Mutating a nanobody against a putative quinol monooxygenase

The target is a putative quinol monooxygenase from Aquipuribacter: MTDPSTAPAGPSQSVVLVVEFTARPDTVDELRERLLELTRLTRSEDGCLRYDLHTDAHDPLRLVFVEEWATAEAHAAHDRTPWVGSFREHRARLLAEDGLRRLDLARLEP

The starting nanobody, numbered sequentially along its chain, is: QVQLVESGGGLVQVGGSLRLSCVVSGSIPDSFSTGWYRQAPGKRREMVADILSSGRAFYAGSVKGRFTISRDNAKKTSYLQMNNVKPEDTGVYYCRLITRDGYWGQGTQVTVSS

Folding the sequences together gives this model.
Amino acid sequence: MTDPSTAPAGPSQSVVLVVEFTARPDTVDELRERLLELTRLTRSEDGCLRYDLHTDAHDPLRLVFVEEWATAEAHAAHDRTPWVGSFREHRARLLAEDGLRRLDLARLEP
Amino acid sequence: QVQLVESGGGLVQVGGSLRLSCVVSGSIPDSFSTGWYRQAPGKRREMVADILSSGRAFYAGSVKGRFTISRDNAKKTSYLQMNNVKPEDTGVYYCRLITRDGYWGQGTQVTVSS
Repeated sequence: MTDPSTAPAGPSQSVVLVVEFTARPDTVDELRERLLELTRLTRSEDGCLRYDLHTDAHDPLRLVFVEEWATAEAHAAHDRTPWVGSFREHRARLLAEDGLRRLDLARLEP
Repeated sequence: QVQLVESGGGLVQVGGSLRLSCVVSGSIPDSFSTGWYRQAPGKRREMVADILSSGRAFYAGSVKGRFTISRDNAKKTSYLQMNNVKPEDTGVYYCRLITRDGYWGQGTQVTVSS
């Protein structure tokens, strides 16, 4: 087996991301419930290491996923599931303008 | 194998009521999330109502206050009660089941006449 420290970055590396949603005041309850449903369905997927929904302690309109996937392939498969597709059908009407932000994280070492 | 069977469609007069049913057969959880969608001729399919696995229900603005979605977990059945129907409610109504796999019924026609 090759030394992992010399392997090129590739799709089998874990994927860590943060997805932020900003609702409107009249839609935040629905967005929260739909994201909680998404959470329940997603946690059963192969390769889902973390899928945790949070609210911003200082902005109740902001809901945040912290996600970790075993591989880029696992995350891509998640992106194609029926429940992600179903959520995306509702997403535009539930979000404030520019209310979606995604951070793809790369770990820094000291 | 999961199957969705809608029923209860038909002709209804403006201001009237109609109840649609969606029976889910096959191996699914005792509670499930379902949605009702509709498509009028020449229009895109649109969401009408959803009931989530939690029991929370959500509605399109055009039907809120007039339609009610409900669920009977023992019968694995979702209902759409349509009250005070309007001509714009005419269309084919589809039941949708959201699980690890997505399923659609074949649709049931609702026609609102004056």

Every structure and binding outcome here comes from computation, not from experiment.

Do the binder mutations Asp50Ala and Leu52Val together hurt binding? Yes, they are predicted to hurt it badly. In the starting design's CDR2, Asp50 forms a salt bridge with target Arg34 and a hydrogen bond with target His90, while Leu52 rests against target Glu33, Arg34 and Glu37. The variant cannot be placed reliably on the target. Losing the charge, shrinking the packing surface or both could be responsible. The starting design remains the current lead.

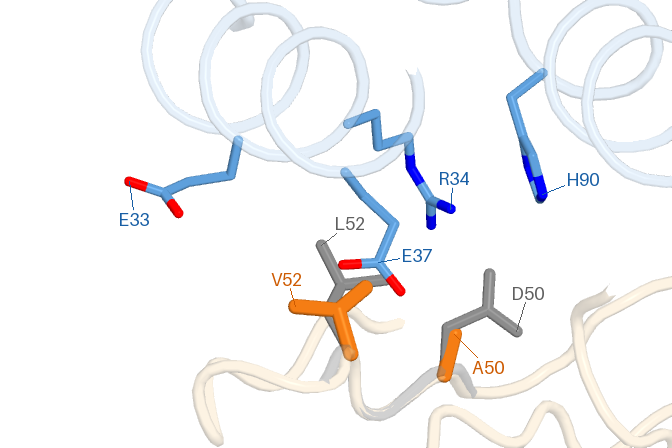
Asp50Ala and Leu52Val are overlaid on the earlier pose, with old side chains gray, new ones orange, and target Glu33, Arg34, Glu37 and His90 blue. Only one of the repeated predictions is pictured each time, with dashes for its possible hydrogen bonds; a bond that most other predictions lack is treated as absent in the text.

Does Asp101Pro make the nanobody a weaker binder? Not weaker, just about equivalent in the prediction. Asp101, in CDR3, only grazes target Pro82 and Trp83, and proline grazes Pro82 alone. With so little contact, the position seems able to accept a rigid, uncharged residue. The mutation is not kept.

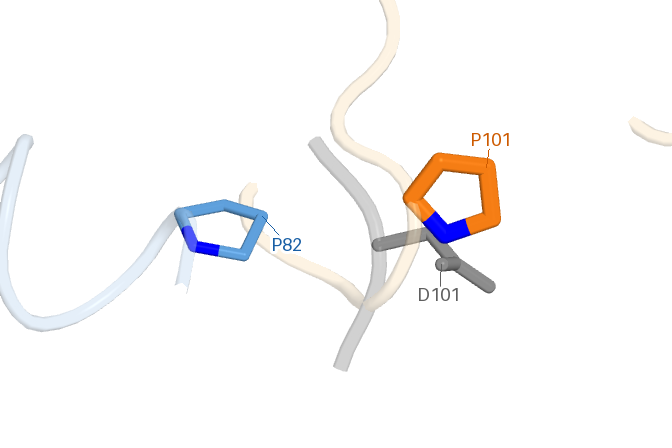
Asp101Pro is shown beside target Pro82.

After Asp101Gln, does the binder attach better than before? Yes, it is predicted to attach better. Glutamine is polar but neutral, and it only brushes target Pro82, while binder Ser33 loses its hydrogen bond to target Glu37. These contacts do not explain the gain, and neither does charge removal alone, since proline also removes the charge. The Asp101Gln variant becomes the current lead.

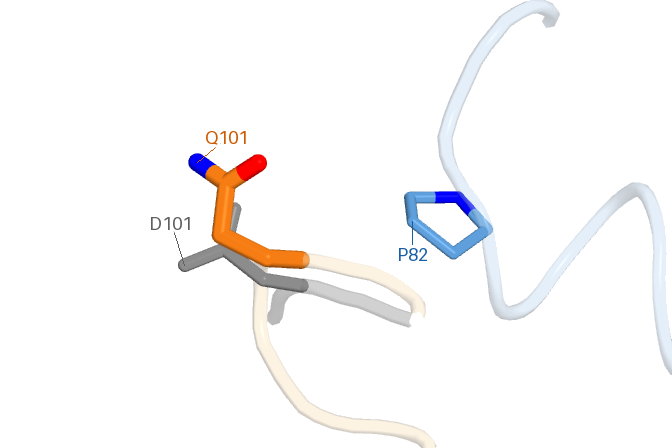
Asp101Gln is shown beside target Pro82.

Do Arg56Lys and Thr99Ser improve binding? No, they make predicted binding worse. Arg56, in CDR2, forms salt bridges with target Asp29 and Glu33, whereas lysine keeps only the bridge and packing with Glu33. In CDR3, serine stays as loosely engaged as threonine, and binder Ser33 regains its bond to target Glu37. Arginine's broader charged group may span the acidic patch better, but this step cannot separate the mutations. Neither is kept.

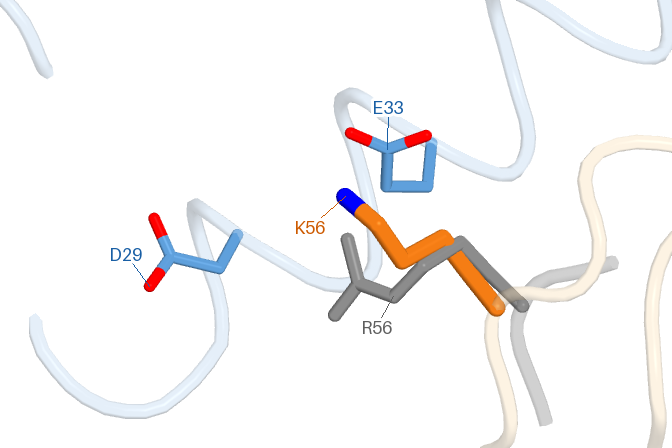
Arg56Lys is shown with target Asp29 and Glu33.

Does Asp50Asn hurt binding? Yes, the predicted loss is large. In the current lead, Asp50 pairs with target Arg34, and with asparagine there the model finds no trustworthy binding arrangement. Asparagine has nearly the same size and can still form hydrogen bonds, so the negative charge is probably what this position needs. Asp50 stays.

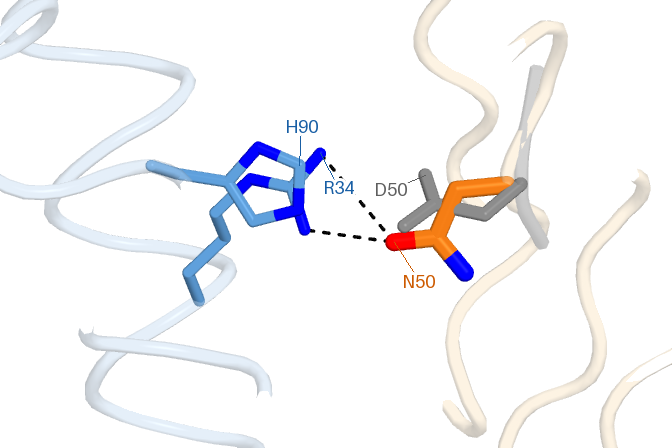
Asp50Asn is shown with target Arg34 and His90.

Might Arg100Lys with Gln101Gly make this a weaker binder? Yes, a weaker binder is predicted. Arg100, in CDR3, lies against target Trp83 and donates a hydrogen bond to the backbone of target Ser44. Lysine keeps the packing but loses the bond, and glycine, like glutamine, only skims target Pro82. The missing bond or a floppier loop could account for the decline, and the pair is discarded.

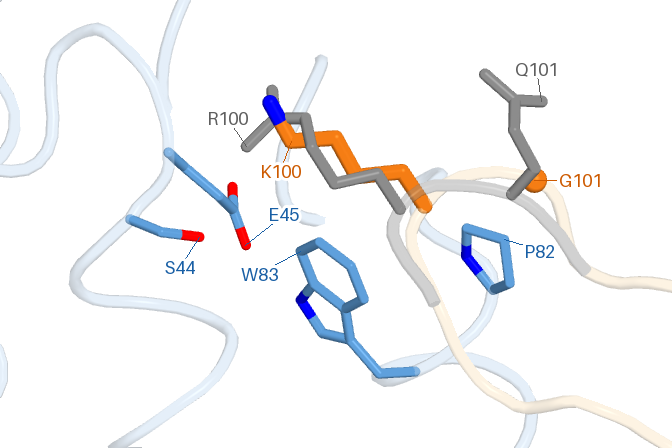
Arg100Lys and Gln101Gly are shown with target Ser44, Glu45, Pro82 and Trp83.

Does the binder attach better after Thr99Leu? No, it is expected to attach about as before. The larger, more hydrophobic leucine remains at the fringe of target Pro82 and Trp83. Binder Ser33 regains its bond to target Glu37, but binder Arg100 stops packing against target Trp83, and binder Arg56 comes close to the like charge of target Arg32. These shifts may offset one another. The current lead is unchanged.

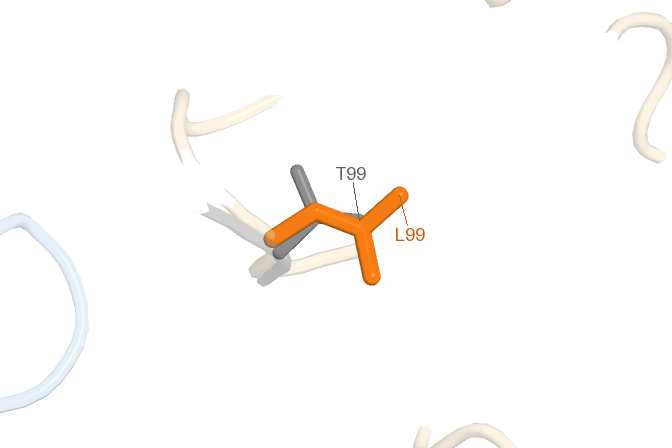
Thr99Leu is shown with no target residue near enough to draw.

Does Arg56Tyr improve binding? No, it makes modelled binding far worse. Arginine's salt bridges to target Asp29 and Glu33 are beyond what a neutral aromatic ring can offer, and the variant has no dependable placement on the target. This suggests that the acidic patch calls for a positive partner. Arg56 is retained.

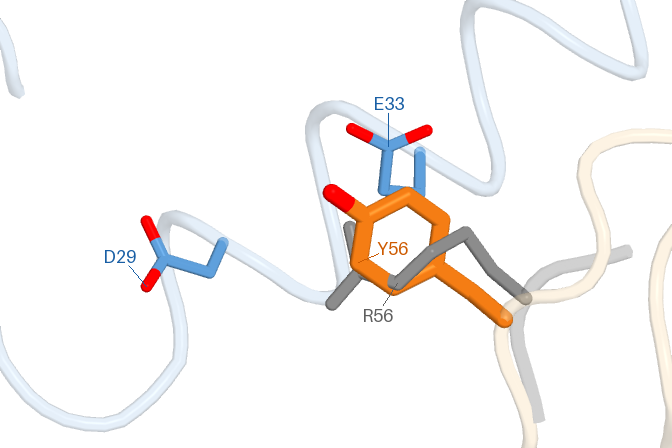
Arg56Tyr is shown with target Asp29 and Glu33.

Does Arg56Trp hurt binding? Yes, severely, according to the prediction. Tryptophan packs against target Glu33 and forms a hydrogen bond with it, but the salt bridges are gone. Binder Met47 also loses its packing with target His90, as does binder Phe58 with target Glu33. As with tyrosine, aromatic bulk appears to be a poor substitute for charge, and the mutation is dropped.

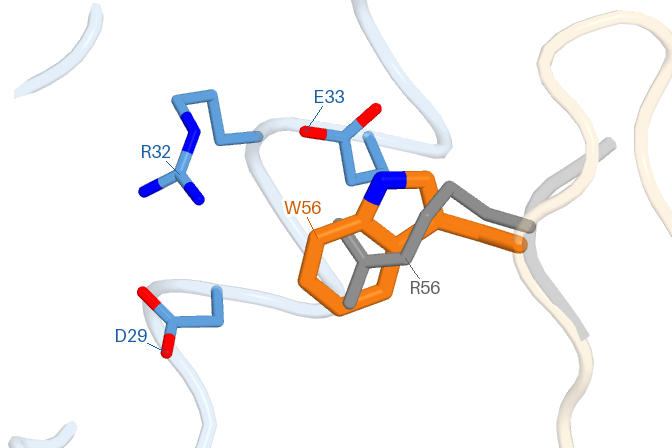
Arg56Trp is shown with target Asp29, Arg32 and Glu33.

Would Arg100Gly leave the nanobody a weaker binder? Yes, a much weaker one in the model. Without a side chain, position 100 loses both the bond to the target's Ser44 backbone and the packing against target Trp83. Hydrogen bonds return between binder Ser33 and target Glu37 and between binder Asp50 and target His90, but apparently cannot make up for arginine's reach. The current lead stands.

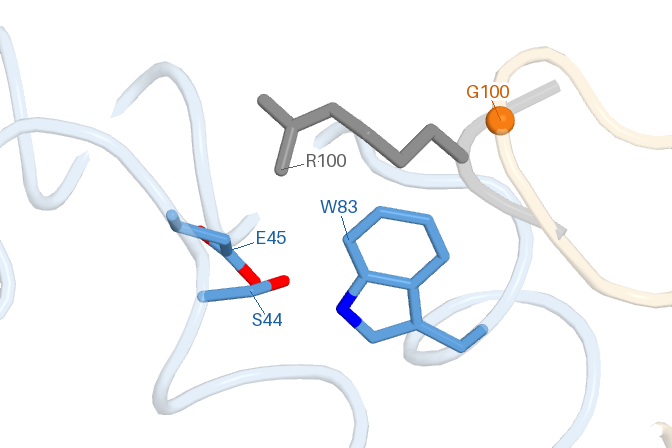
Arg100Gly is shown with target Ser44, Glu45 and Trp83.

With Phe58Lys, does the binder attach better than before? No, it is predicted to attach far less well. The Phe58 ring, in CDR2, lies against target Glu30 and Glu33, and the lysine variant yields no convincing complex. Although lysine complements their charge, glutamates also have nonpolar stems, which a flat ring probably covers better than a flexible chain. Phe58 stays.

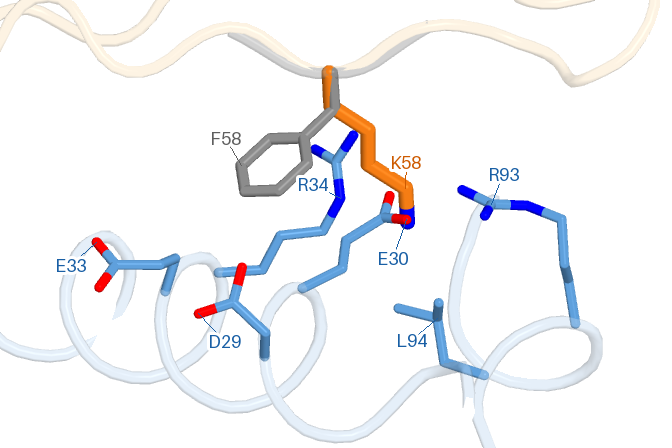
Phe58Lys is overlaid on the earlier pose, among target residues including Glu30, Glu33, Arg34 and Arg93.

Does Arg100Asn improve binding? No, computed binding is worse. The short asparagine only brushes target Pro82, giving up arginine's bond to target Ser44 and its packing against target Trp83. Binder Ser33 and Asp50 regain the same hydrogen bonds as with glycine. Polarity alone seems insufficient at position 100, and the mutation is set aside.

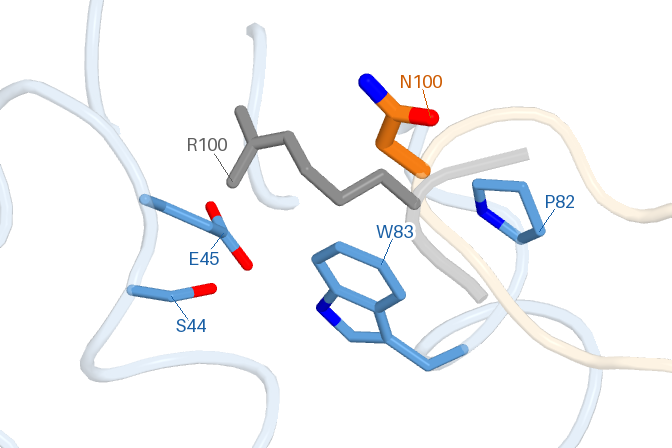
Arg100Asn is shown with target Ser44, Glu45, Pro82 and Trp83.

Does Phe32Leu hurt binding? Yes, predicted binding falls sharply. Phe32, in CDR1, makes only glancing contact with target Glu37, and leucine has no consistent partner. The larger changes are in CDR3, where Ile98 and Arg100 stop packing against target Trp83, Ile98 gains a backbone hydrogen bond to target Ser86, and Thr99 settles against target Leu41. Binder Ser33 also regains its bond to target Glu37. The harm may therefore be indirect, through a shift in how the loops sit. This variant is not carried forward.

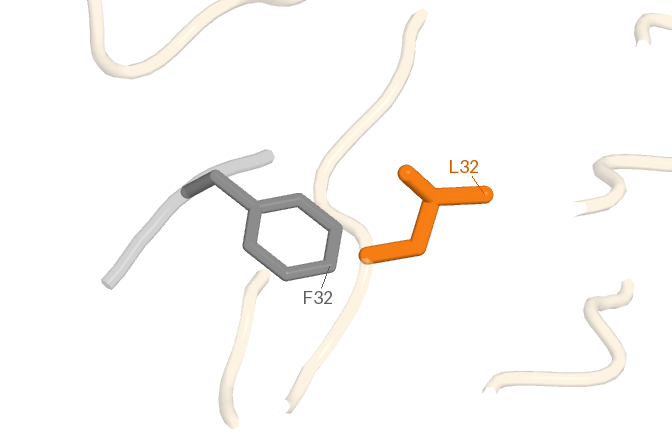
Phe32Leu is shown with the old binder laid onto the new pose and no target residue near enough to draw.

Do Thr99Ile and Arg100Phe make this a weaker binder? Yes, it is expected to be weaker. Ile99 packs against target Trp83, but binder Ile98 no longer does, and Phe100 merely skims target Pro82, without arginine's hold on target Ser44 and Trp83. Binder Gln101 gains packing with target Gly85 and a hydrogen bond to target Glu89. Losing arginine plausibly outweighs the gains, though the mutations are not separated here. Both are dropped.

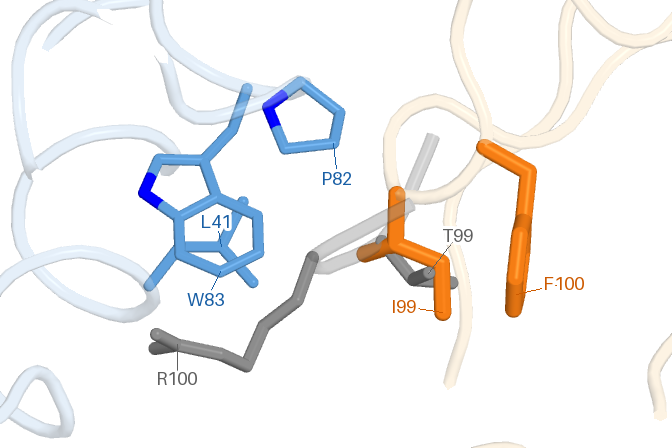
Thr99Ile and Arg100Phe are shown with target Leu41, Pro82 and Trp83, with the old binder laid onto the new pose.

After Ser31Val and Arg56Lys, does the binder attach better? No, it is predicted to attach about as before. Ser31, in CDR1, hardly reaches target Leu41, whereas Val31 makes a backbone hydrogen bond to target Arg40, and binder Phe32 now packs against target Glu37, Leu38 and Leu41. Lys56 again lacks the salt bridge to target Asp29. A gain in CDR1 may be cancelling a loss in CDR2. The current lead is unchanged.

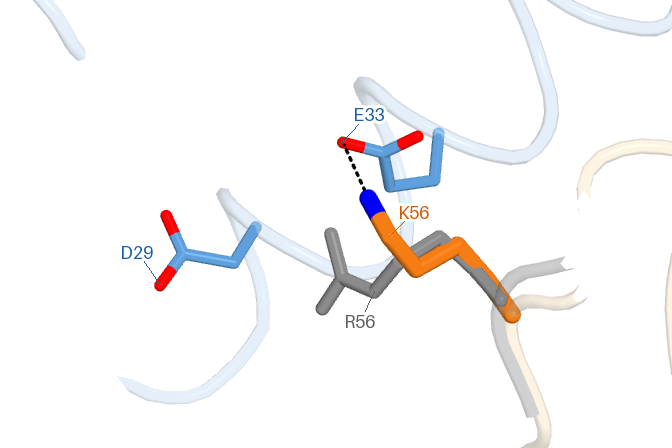
Arg56Lys is shown beside target Asp29 and Glu33.

Do Thr99Ser and Gln101Gly improve binding? No, they worsen it in the model. Both positions touch the target only lightly before and after, but binder Arg100 loses its packing against target Trp83, while binder Ser33 regains its bond to target Glu37. Smaller residues on either side may leave the arginine less well supported. Neither mutation is kept.

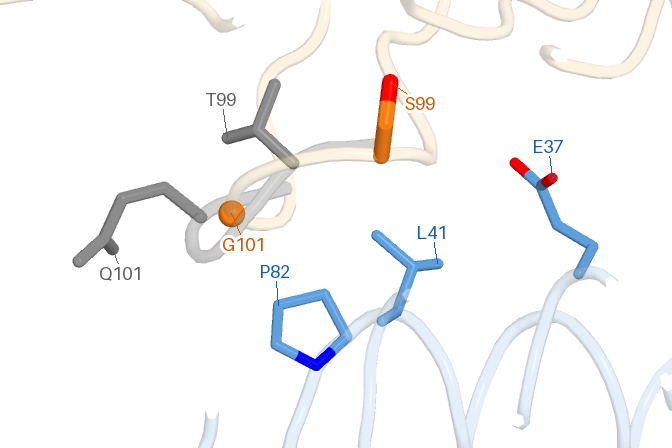
Thr99Ser and Gln101Gly are shown with target Glu37, Leu41 and Pro82.

Does Ser33Asp hurt binding? Yes, it is predicted to hurt a great deal. Binder Ser33 sits at the edge of target Glu37 in the current lead and bonds to it in several variants. With aspartate, no reliable complex emerges. Repulsion between neighboring carboxylates is a likely reason, and Ser33 stays.

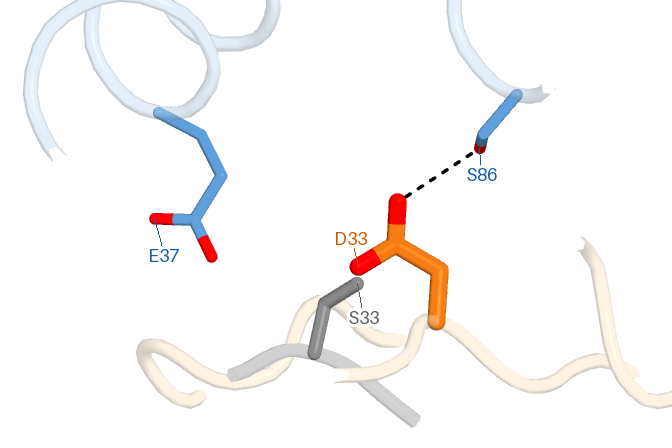
Ser33Asp is shown with target Glu37 and Ser86.

Might Phe32Leu with Gly102Asp make the nanobody a weaker binder? Not weaker; it is predicted to be stronger, in fact. Leu32 has no lasting target contact, Asp102 in CDR3 only grazes target Pro82 as glycine does, and binder Ser33 regains its bond to target Glu37. Phe32Leu alone fares far worse on the same lead, so Gly102Asp appears to make the difference, at least alongside Leu32. The contacts do not reveal how. Both mutations join Asp101Gln in the current lead.

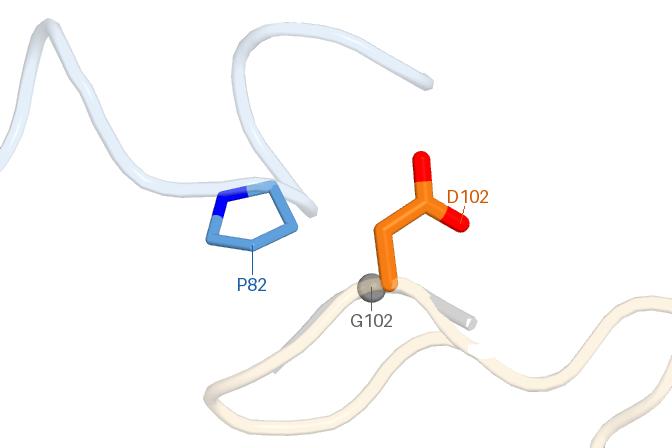
Gly102Asp is shown beside target Pro82.

Does the binder attach better after Ser31Ile? Yes, it attaches better in the prediction. Ser31 has no consistent partner in the current lead, but Ile31 makes a backbone hydrogen bond to target Arg40, and binder Leu32 now packs against target Glu37, Leu41 and Trp83. In exchange, target Glu37 loses its bond with binder Ser33 and its backbone bond with binder Ser53, and binder Arg100 loses its bond to the target's Ser44 backbone. The earlier variant with Val31 shows a similar CDR1 pattern, so a branched hydrophobic residue here may help seat the loop. The mutation is kept.

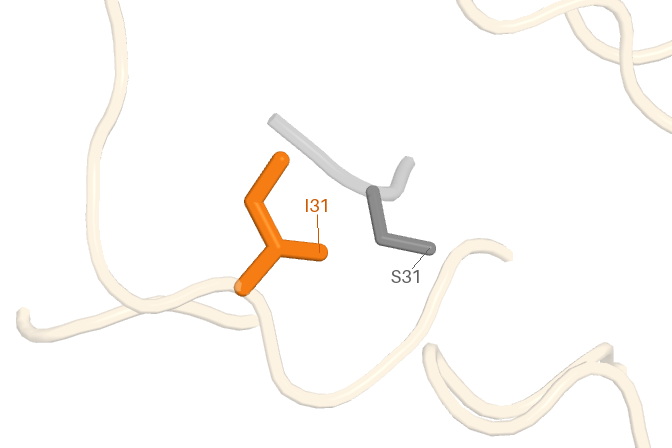
Ser31Ile is shown with the old binder laid onto the new pose and no target residue near enough to draw.

The best design overall carries Ser31Ile, Phe32Leu, Asp101Gln and Gly102Asp. Its interface is modelled with confidence, and it is predicted to bind far better than the starting nanobody. Its sequence is: QVQLVESGGGLVQVGGSLRLSCVVSGSIPDILSTGWYRQAPGKRREMVADILSSGRAFYAGSVKGRFTISRDNAKKTSYLQMNNVKPEDTGVYYCRLITRQDYWGQGTQVTVSS

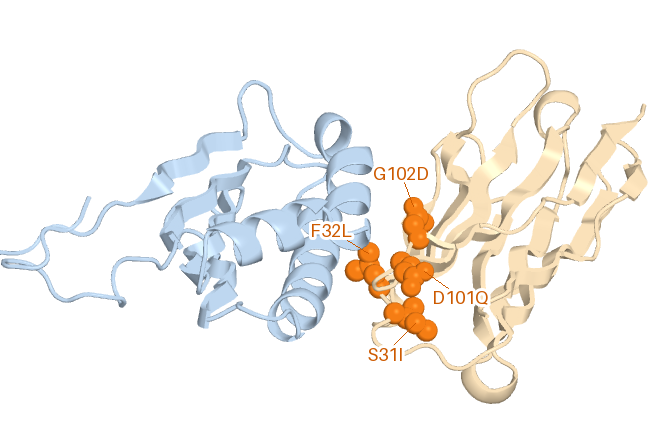
The whole final complex shows the target in pale blue and the binder in pale orange, with side chains that differ from the start as orange spheres.

On this helical face of the target, the predictions favor matched charges in CDR2: aspartate at binder position 50 opposite target Arg34, and arginine at 56 opposite target Glu33. Around them, the binder's Phe58 ring covers target Glu30 and Glu33, its Leu52 packs against the same helix, and its Ser53 and Ser54 form hydrogen bonds with target Glu37. In CDR3 they favor the long arginine at 100, which in the final model rests on target Trp83 and still has a hydrogen bond to target Ser44. Binder Arg96 pairs with target Glu89 and binder Ile98 packs around target Trp83, although neither is varied in these steps.

The predicted gains come from positions that begin with little contact: a branched hydrophobic isoleucine at binder position 31, glutamine at 101, and aspartate at 102 together with leucine at 32. The predictions argue against neutralizing binder position 50, putting an aromatic ring at 56, replacing the ring at 58 with lysine, giving up arginine at 100, shrinking both of its neighbors at once, placing an acid at 33, or introducing Leu32 on its own.